# A two-helix minibinder against a viral DUF7487 protein

A surface that mixes charge with exposed hydrocarbon poses a difficult chemical problem. A binder must cover the nonpolar patches while supplying partners for the polar groups it takes out of water. The site considered here, on a DUF7487 domain-containing protein from a viral metagenome, combined acidic side chains, aromatic rings and accessible backbone groups across loops, strands and short helical segments.

Target sequence, possibly one domain of the protein: MIQNKDEIQKKCKITSLQNWGVEHPSQNPEVMDKCSKNAYKLKDFTLPSGNIIKIQGYENYALDEILQDGILEEDIINGCKNVPEIWYEDENKKKHRHYVDIFIPSQNRCIEVKSTWTAEKKKDCIFLKQQACKALGYNYEIWVYNANGKKVECHT

Starting binder, 66 residues: SLPALRRAMRPARRRLQRLQEELRAARGGSPAERRELRAEFRKVVREYYRYVRELSREQERELRRQ

Backbone model:
């Protein structure tokens, strides 16, 4: 057991939603499991207040850019149990659930973050997701970063 | 319906936009004022999120009808 596990957990006491309704997020174990299937790949991101959230992949680049654009951290929602759940159909008419990476409620705005590699590998899927979100009335942007942290594509 | 839900969400979204602007304007202001604005912002976000969940449920229902 890691010697300071309890102390580490105390230091990481804040999530992106910070108890979105003091009411529990979904208590459905199946939803939690699906959202957390890559939980071991999560990393810390420190917000301007010092609050720490869990992110994946190139989301750090996107969050840096969003914060530099003047979006307040209170207006940034992440984490699959906290973001909008979207339904879409794939090319075979099968129905799937999608959880956006970042949601900004004041702008009704979803931002999906991809590397150049994942954008190419999932090209058809990402646009189907975008169309489903737009059908609900969300703004939905796909931000693609290279390994050096440069945004090389932006689909709106 | 989806159009009705989207209409119902607009007032809460406009409140969030105003509160964000007030928070920016209060950056050099008193800590108490900023704390109060943050609390109100979170309250309105919770209200907005109820509609977000309803949109998801309505979309699921519409896909099942197809």
């Amino acid at each position: 057991m890691i010697q300071n596990k309890d102390e580490i957990q105390k230091k990481c006491k804040i999530t992106s939603l910070q108890n979105w309704g003091v009411e529990h997020p979904s208590q459905n174990p199946e939803v939690m499991d699906k959202c957390s299937k890559n939980a071991y790949k999560l990393k810390d991101f420190t917000l301007p207040s010092g609050n720490i959230i869990k992110i994946q992949g190139y989301e750090n680049y996107a969050l840096d850019e969003i914060l530099q654009d003047g979006i307040l951290e209170e207006d940034i929602i992440n984490g699959c149990k906290n973001v909008p759940e979207i339904w879409y159909e794939d090319e075979n008419k099968k129905k799937h659930r999608h959880y956006v990476d970042i949601f900004i409620p004041s702008q009704n705005r979803c931002i999906e973050v991809k590397s150049t590699w994942t954008a190419e590998k999932k090209k058809d899927c990402i646009f189907l997701k975008q169309q489903a979100c737009k059908a609900l009335g969300y703004n939905y942007e796909i931000w693609v970063y290279n390994a050096n942290g440069k945004k090389v594509e932006c689909h709106t | 319906s989806l159009p009705a839900l989207r209409r119902a969400m607009r007032p809460a979204r406009r409140r969030l936009q105003r509160l964000q602007e007030e928070l920016r304007a209060a950056r050099g202001g008193s800590p108490a004022e900023r704390r109060e604005l943050r609390a109100e912002f979170r309250k309105v976000v919770r209200e907005y999120y109820r509609y977000v969940r309803e949109l998801s449920r309505e979309q699921e229902r519409e896909l099942r009808r197809q």

All structures were computed, and each verdict on binding is a prediction drawn from a modelled interface rather than a measurement.

In the starting model, binder helix 1 ran past target L136, S106 and L72. Helix 2 stretched from the target's acidic E74 and D75, across P84 and F103, to the strand bearing E85 and W87. Each design was made by mutating the current lead, initially the starting binder, and was compared with it.

## The surface around target W87 and L136

A first look at E60R predicted a large gain in binding. The original glutamate on helix 2 lay against target W87, bringing a negative charge near target E85. Arginine kept the tryptophan contact and formed a salt bridge with E85, so replacing likely repulsion with attraction was a plausible cause. Although binder Y49 lost contacts with target N82 and V83, this design became the current lead.

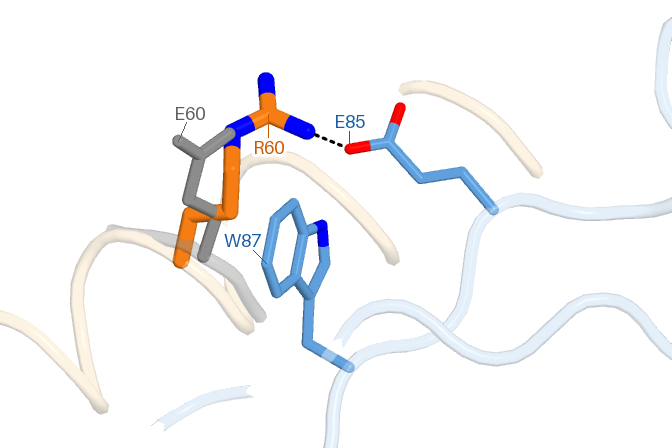
E60R beside target E85 and W87, with the old side chain in gray, the new one in orange and target residues in blue. Here and below, any dashes link polar atoms that lie close in one sampled model; some don't hold up in repeat predictions, and the text doesn't count them.

Under R6Q, interaction with the target was predicted to be favoured. Near the start of helix 1, arginine had donated a hydrogen bond to the backbone of target A135 and rested against G137. Glutamine bonded to the backbone of L136 instead. A shorter, neutral donor may have suited this helix end better, though the contacts did not settle the reason. R6Q was carried forward.

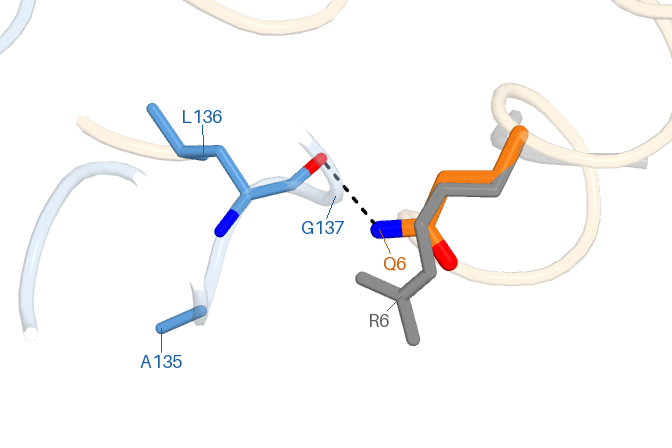
R6Q with target A135, L136 and G137.

Q59N merited a look because it greatly impaired predicted binding. Glutamine on helix 2 had hydrogen-bonded to the backbone of target W87 while lying against W87 and L136. Asparagine offers the same amide with one methylene less reach, which may have mattered in this setting. However, the variant could not be placed reliably on the target, leaving that idea untested, and it was dropped.

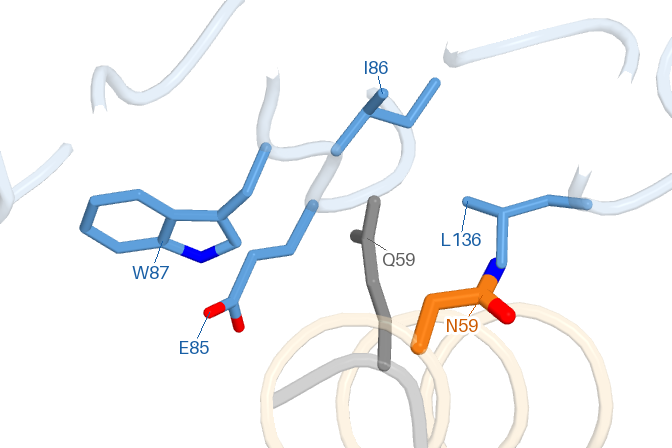
Q59N, overlaid on the earlier design's pose, with target E85, I86, W87 and L136.

## The acidic loop and target Y138

On inspection, L23K+R42Y+R60H seemed to hurt predicted binding severely. Lysine at 23 exchanged leucine's nonpolar contact with target L72 for a salt bridge to E74. Tyrosine at 42 only grazed target W20, and histidine at 60 lay against W87 without arginine's salt bridge to E85. Binder R13, Q17 and Q20 also lost contacts with target S106. The new ion pair evidently did not compensate, but no single mutation could be blamed. The current lead was retained.

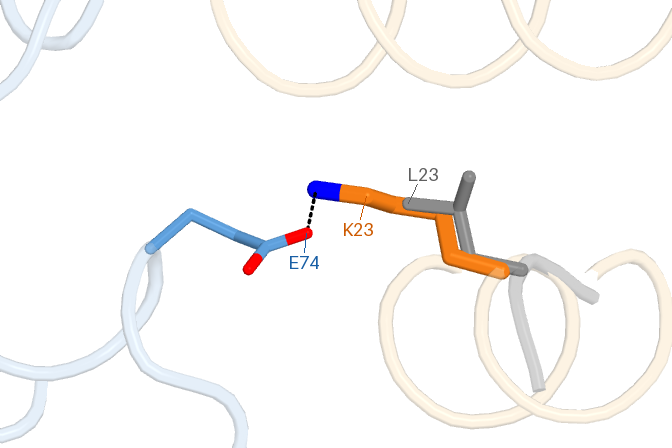
L23K near target E74, with the old binder overlaid on the new pose.

With F41H, the modelled interaction was strongly disfavoured. Phenylalanine on helix 2 had lain against target E74 and D75, and the histidine variant gave no trustworthy complex. Even acidic residues present nonpolar carbon surface, and a smaller, more polar ring probably covered it less well. Phenylalanine stayed.

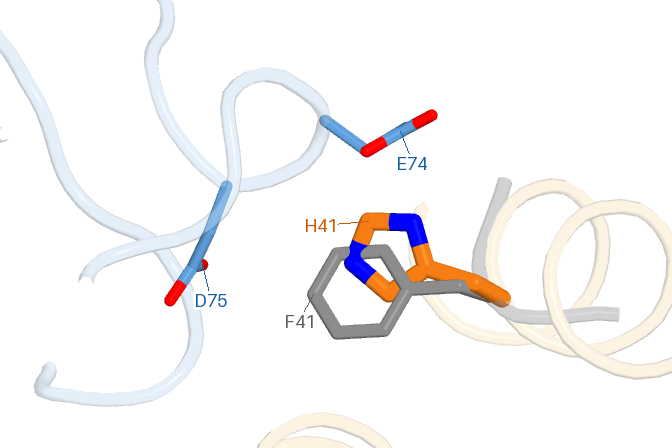
F41H, overlaid on the earlier design's pose, with target E74 and D75.

L55M was of interest because it left predicted binding essentially unmoved. Leucine on helix 2 had only brushed target L136 and Y138, whereas the longer, more flexible methionine settled against Y138. The fuller contact brought no evident benefit, and the mutation was not kept.

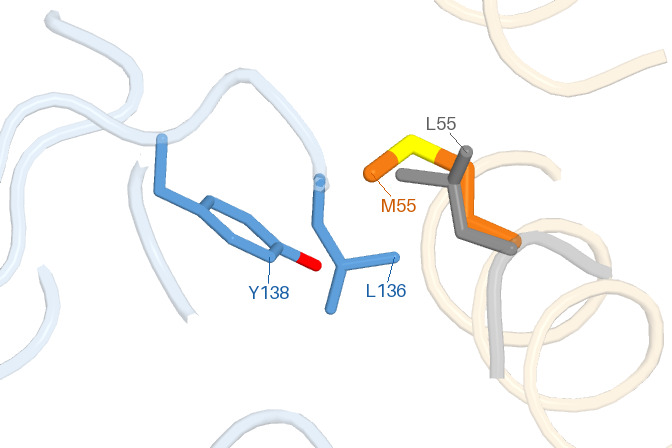
L55M beside target L136 and Y138.

## Helix 1 along target S106 and G70

A check of R13D pointed to a large loss of predicted binding. Arginine had lain across target S106 and N108, but no dependable binding arrangement emerged with aspartate. The short carboxylate could neither cover the same surface nor donate a hydrogen bond, and would be costly to remove from water. Any of these might have contributed, and the design was set aside.

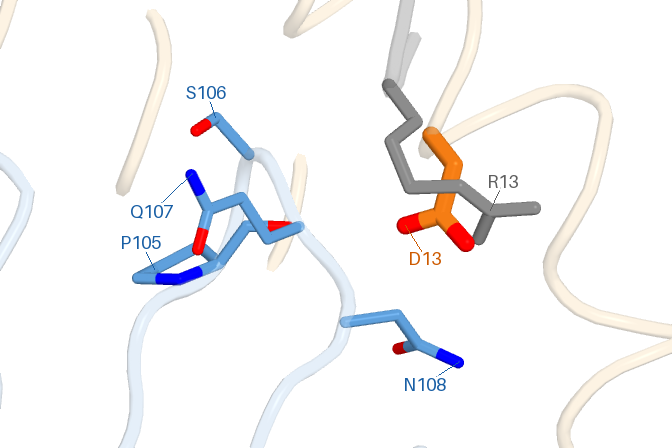
R13D, overlaid on the earlier design's pose, with target P105, S106, Q107 and N108.

Under R24E, binding was expected to be weaker. Arginine, late in helix 1, had donated a hydrogen bond to the backbone of target G70, while glutamate made no lasting contact with the target. A carboxylate cannot donate to a backbone carbonyl, and added negative charge near an acidic loop may also have been unwelcome. The current lead stood.

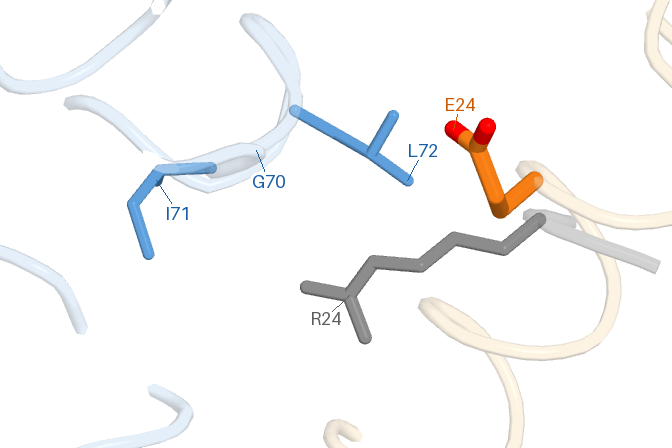
R24E near target G70, I71 and L72.

## The face spanning target F103, S106 and W87

S56G+Q59N+E62V deserved attention because it barely changed predicted binding. Glycine gave up serine's hydrogen bond to the backbone of target E85, and position 62 remained clear of the target. Asparagine at 59 reproduced glutamine's backbone bond to target W87 and its contacts with W87 and L136. Binder L55 and L63 gained contacts with target L136 and Y88, respectively. Asparagine could therefore reach its partners, and its earlier poor result apparently depended on the surrounding sequence. The design was not adopted.

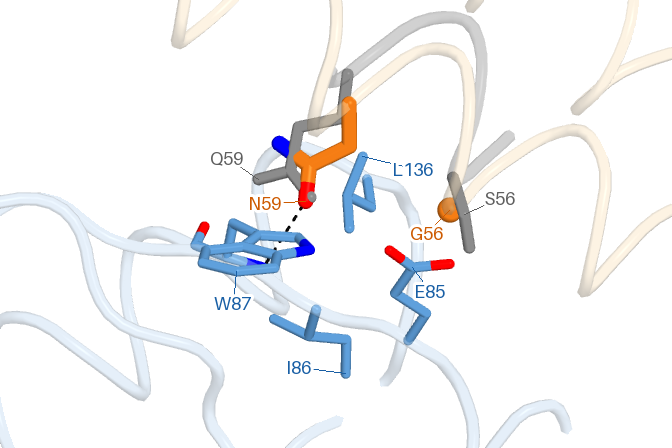
Q59N and S56G with target E85, I86, W87 and L136.

A look at R13Q+Y49M+Q59N suggested a gain in predicted binding. Glutamine at 13 replaced arginine's contacts with a hydrogen bond to the backbone of target S106. Methionine at 49 gave up tyrosine's bond to the backbone of target N82 but lay against both I77 and F103, a nonpolar patch apparently suited to a flexible chain. Asparagine at 59 again preserved glutamine's contacts.

The gain came despite the loss of binder R24's bond to target G70 and binder R60's salt bridge to target E85, so neither was indispensable. Credit could not be divided among the mutations, and all three passed into the current lead.

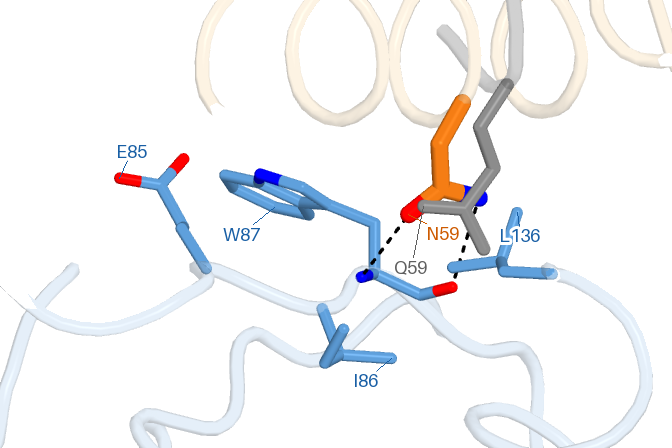
Q59N with target E85, I86, W87 and L136.

With V52Y, the interaction was predicted to be heavily disfavoured. Valine, midway along helix 2, had fitted against target P84 and F103. Tyrosine kept those contacts, reached Y138 and hydrogen-bonded to N108. Meanwhile, on helix 1, L2, L16 and Q17 lost contacts with target L136, P105 and S106, respectively. The large ring probably acted as a wedge, gaining local contacts while unseating the other helix. Valine was retained.

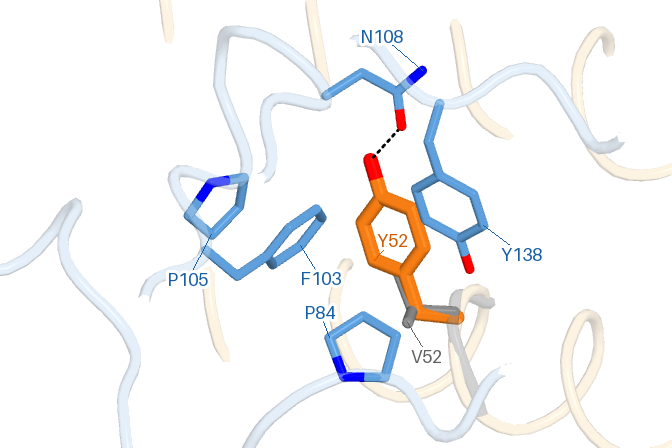
V52Y among target P84, F103, P105, N108 and Y138.

L63N was instructive because it made little difference to predicted binding. Near the end of helix 2, leucine had touched target W87, Y88 and K95, and asparagine kept W87 and K95. Binder R60 regained its salt bridge to target E85, while binder N59 lost its side-on contact with W87. This edge position seemed to tolerate a polar residue, but the current lead was unchanged.

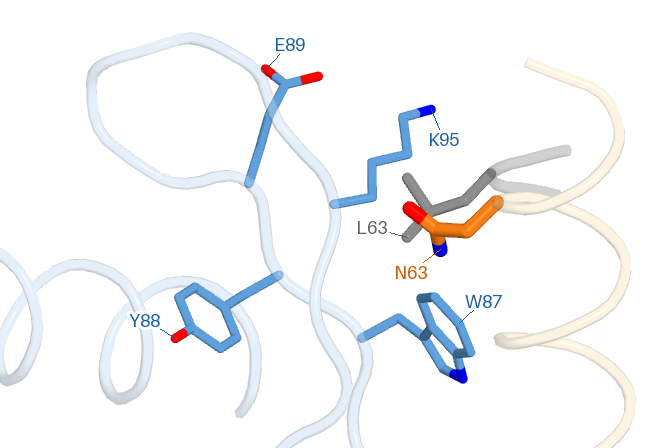
L63N with target W87, Y88, E89 and K95.

On examination, M49P seemed to reduce predicted binding. Proline abandoned methionine's contacts with target I77 and F103 and only skimmed N82. Binder V45 picked up I77, but binder Y48 lost its hydrogen bond to target N108. Proline lacks a backbone NH, so it may have distorted helix 2 as well as uncovering the patch. It was not kept.

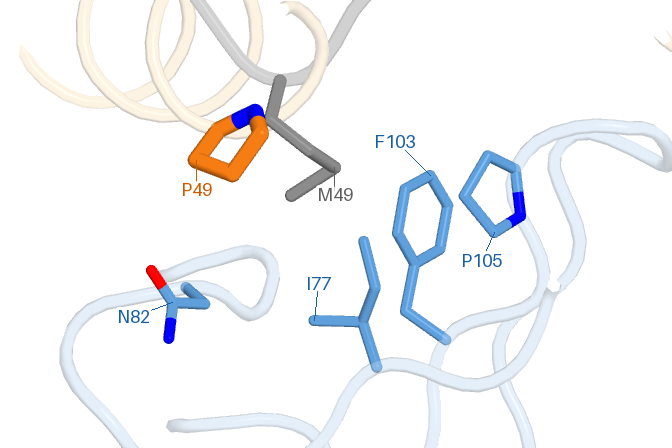
M49P near target I77, N82, F103 and P105.

## The ends and middle of helix 2

Under R38S, the modelled interaction was largely unaffected. Arginine's salt bridge to target E74 gave way to a serine hydrogen bond, and binder R42, which also paired with E74 in the current lead, lost its contact. Exposed ion pairs compete with water, which may explain why these were dispensable. The mutation was not carried forward.

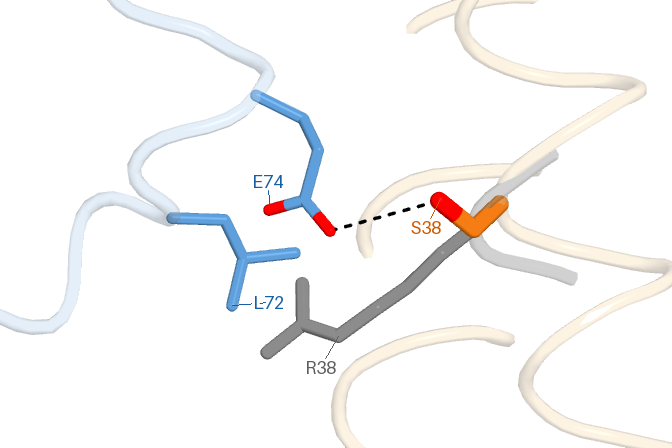
R38S beside target L72 and E74.

Q66A bore examining because it left predicted binding about the same. The terminal glutamine had only fleetingly met target E89, and alanine had no persistent partner, as might be expected of a loose chain end. A distant contact between binder L23 and target L72 also disappeared, for no clear reason. The current lead remained.

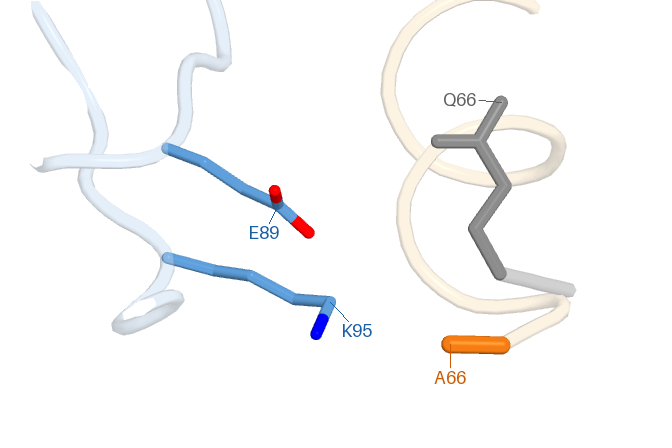
Q66A near target E89 and K95.

At a glance, R42E+L55I+N59R appeared neutral for predicted binding. Glutamate at 42 lost the salt bridge to target E74, and isoleucine at 55 contacted target L136 instead of Y138. Arginine at 59 maintained the backbone bond to target W87 and the contacts with W87 and L136, showing that a longer donor could also fit. Elsewhere, binder R24 recovered its bond to target G70, while binder M49 lost target I77. Gains and losses may have cancelled, and the design was not taken up.

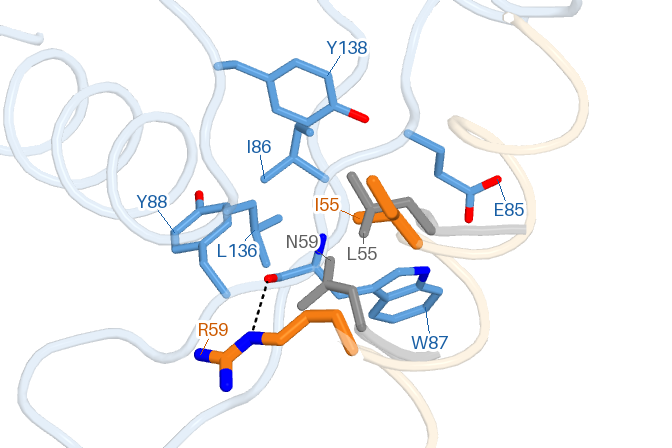
N59R and L55I with target E85, I86, W87, Y88, L136 and Y138.

With M49W, binding was predicted to be poorer. Tryptophan kept methionine's contacts with target I77 and F103 and added V83 and P84. The bonds from binder R24 and R60 to target G70 and E85 were present, but binder Q20 lost its hydrogen bond to target S106 and binder R42 its salt bridge to E74. The rigid ring may have shifted the binder, although the contacts did not establish a cause. Methionine stayed.

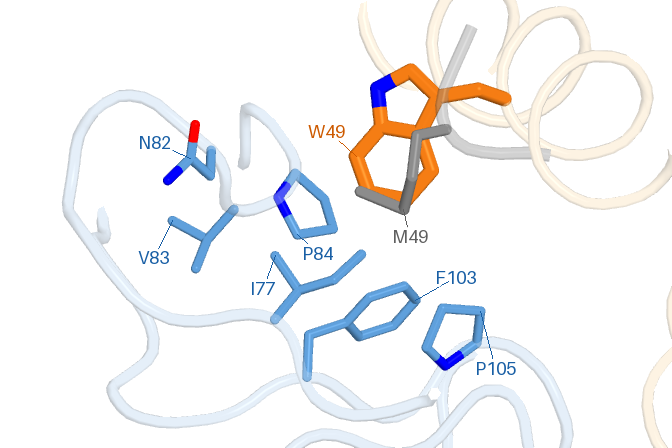
M49W among target I77, N82, V83, P84, F103 and P105.

## What the target asks of a binder

The best design overall carried R6Q+R13Q+Y49M+Q59N+E60R. Its interface was modelled with confidence, and its predicted binding was far better than that of the starting binder.

Final sequence: SLPALQRAMRPAQRRLQRLQEELRAARGGSPAERRELRAEFRKVVREYMRYVRELSRENRRELRRQ

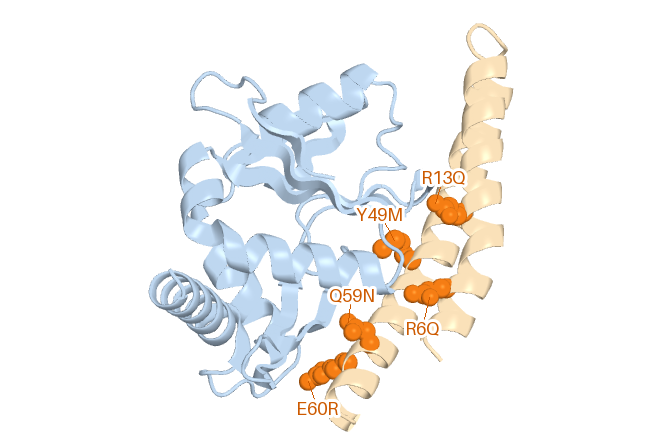
The final complex, with the target in pale blue, the binder in pale orange and the side chains that differ from the start as orange spheres.

The predictions favoured a nonpolar centre of well-matched size. Binder Y48, M49 and V52 covered the target patch formed by I77, P84, F103 and P105, while binder F41 lay against the L72 to D75 loop. Position 52 suited compact valine, and the best design had flexible methionine at 49. Larger rings at these two positions added local contacts yet fared worse, and proline at 49 and histidine at 41 were also disfavoured.

Around this centre, the models favoured hydrogen-bond donors facing the target backbone: glutamines at 6, 13 and 17 for target L136 and S106, and a donor at 59 for target W87, where asparagine served only alongside other mutations. Arginine was strongly preferred to glutamate at 60, although its salt bridge did not persist in the final model, where it lay against target W20 and W87. Binder positions 38, 55, 63 and 66 tolerated the substitutions tried, and the salt bridges to target E74 appeared optional. On these predictions, a binder should avoid acidic side chains at 13, 24 and 60, and any bulk in the centre that costs helix 1 its hold on the target.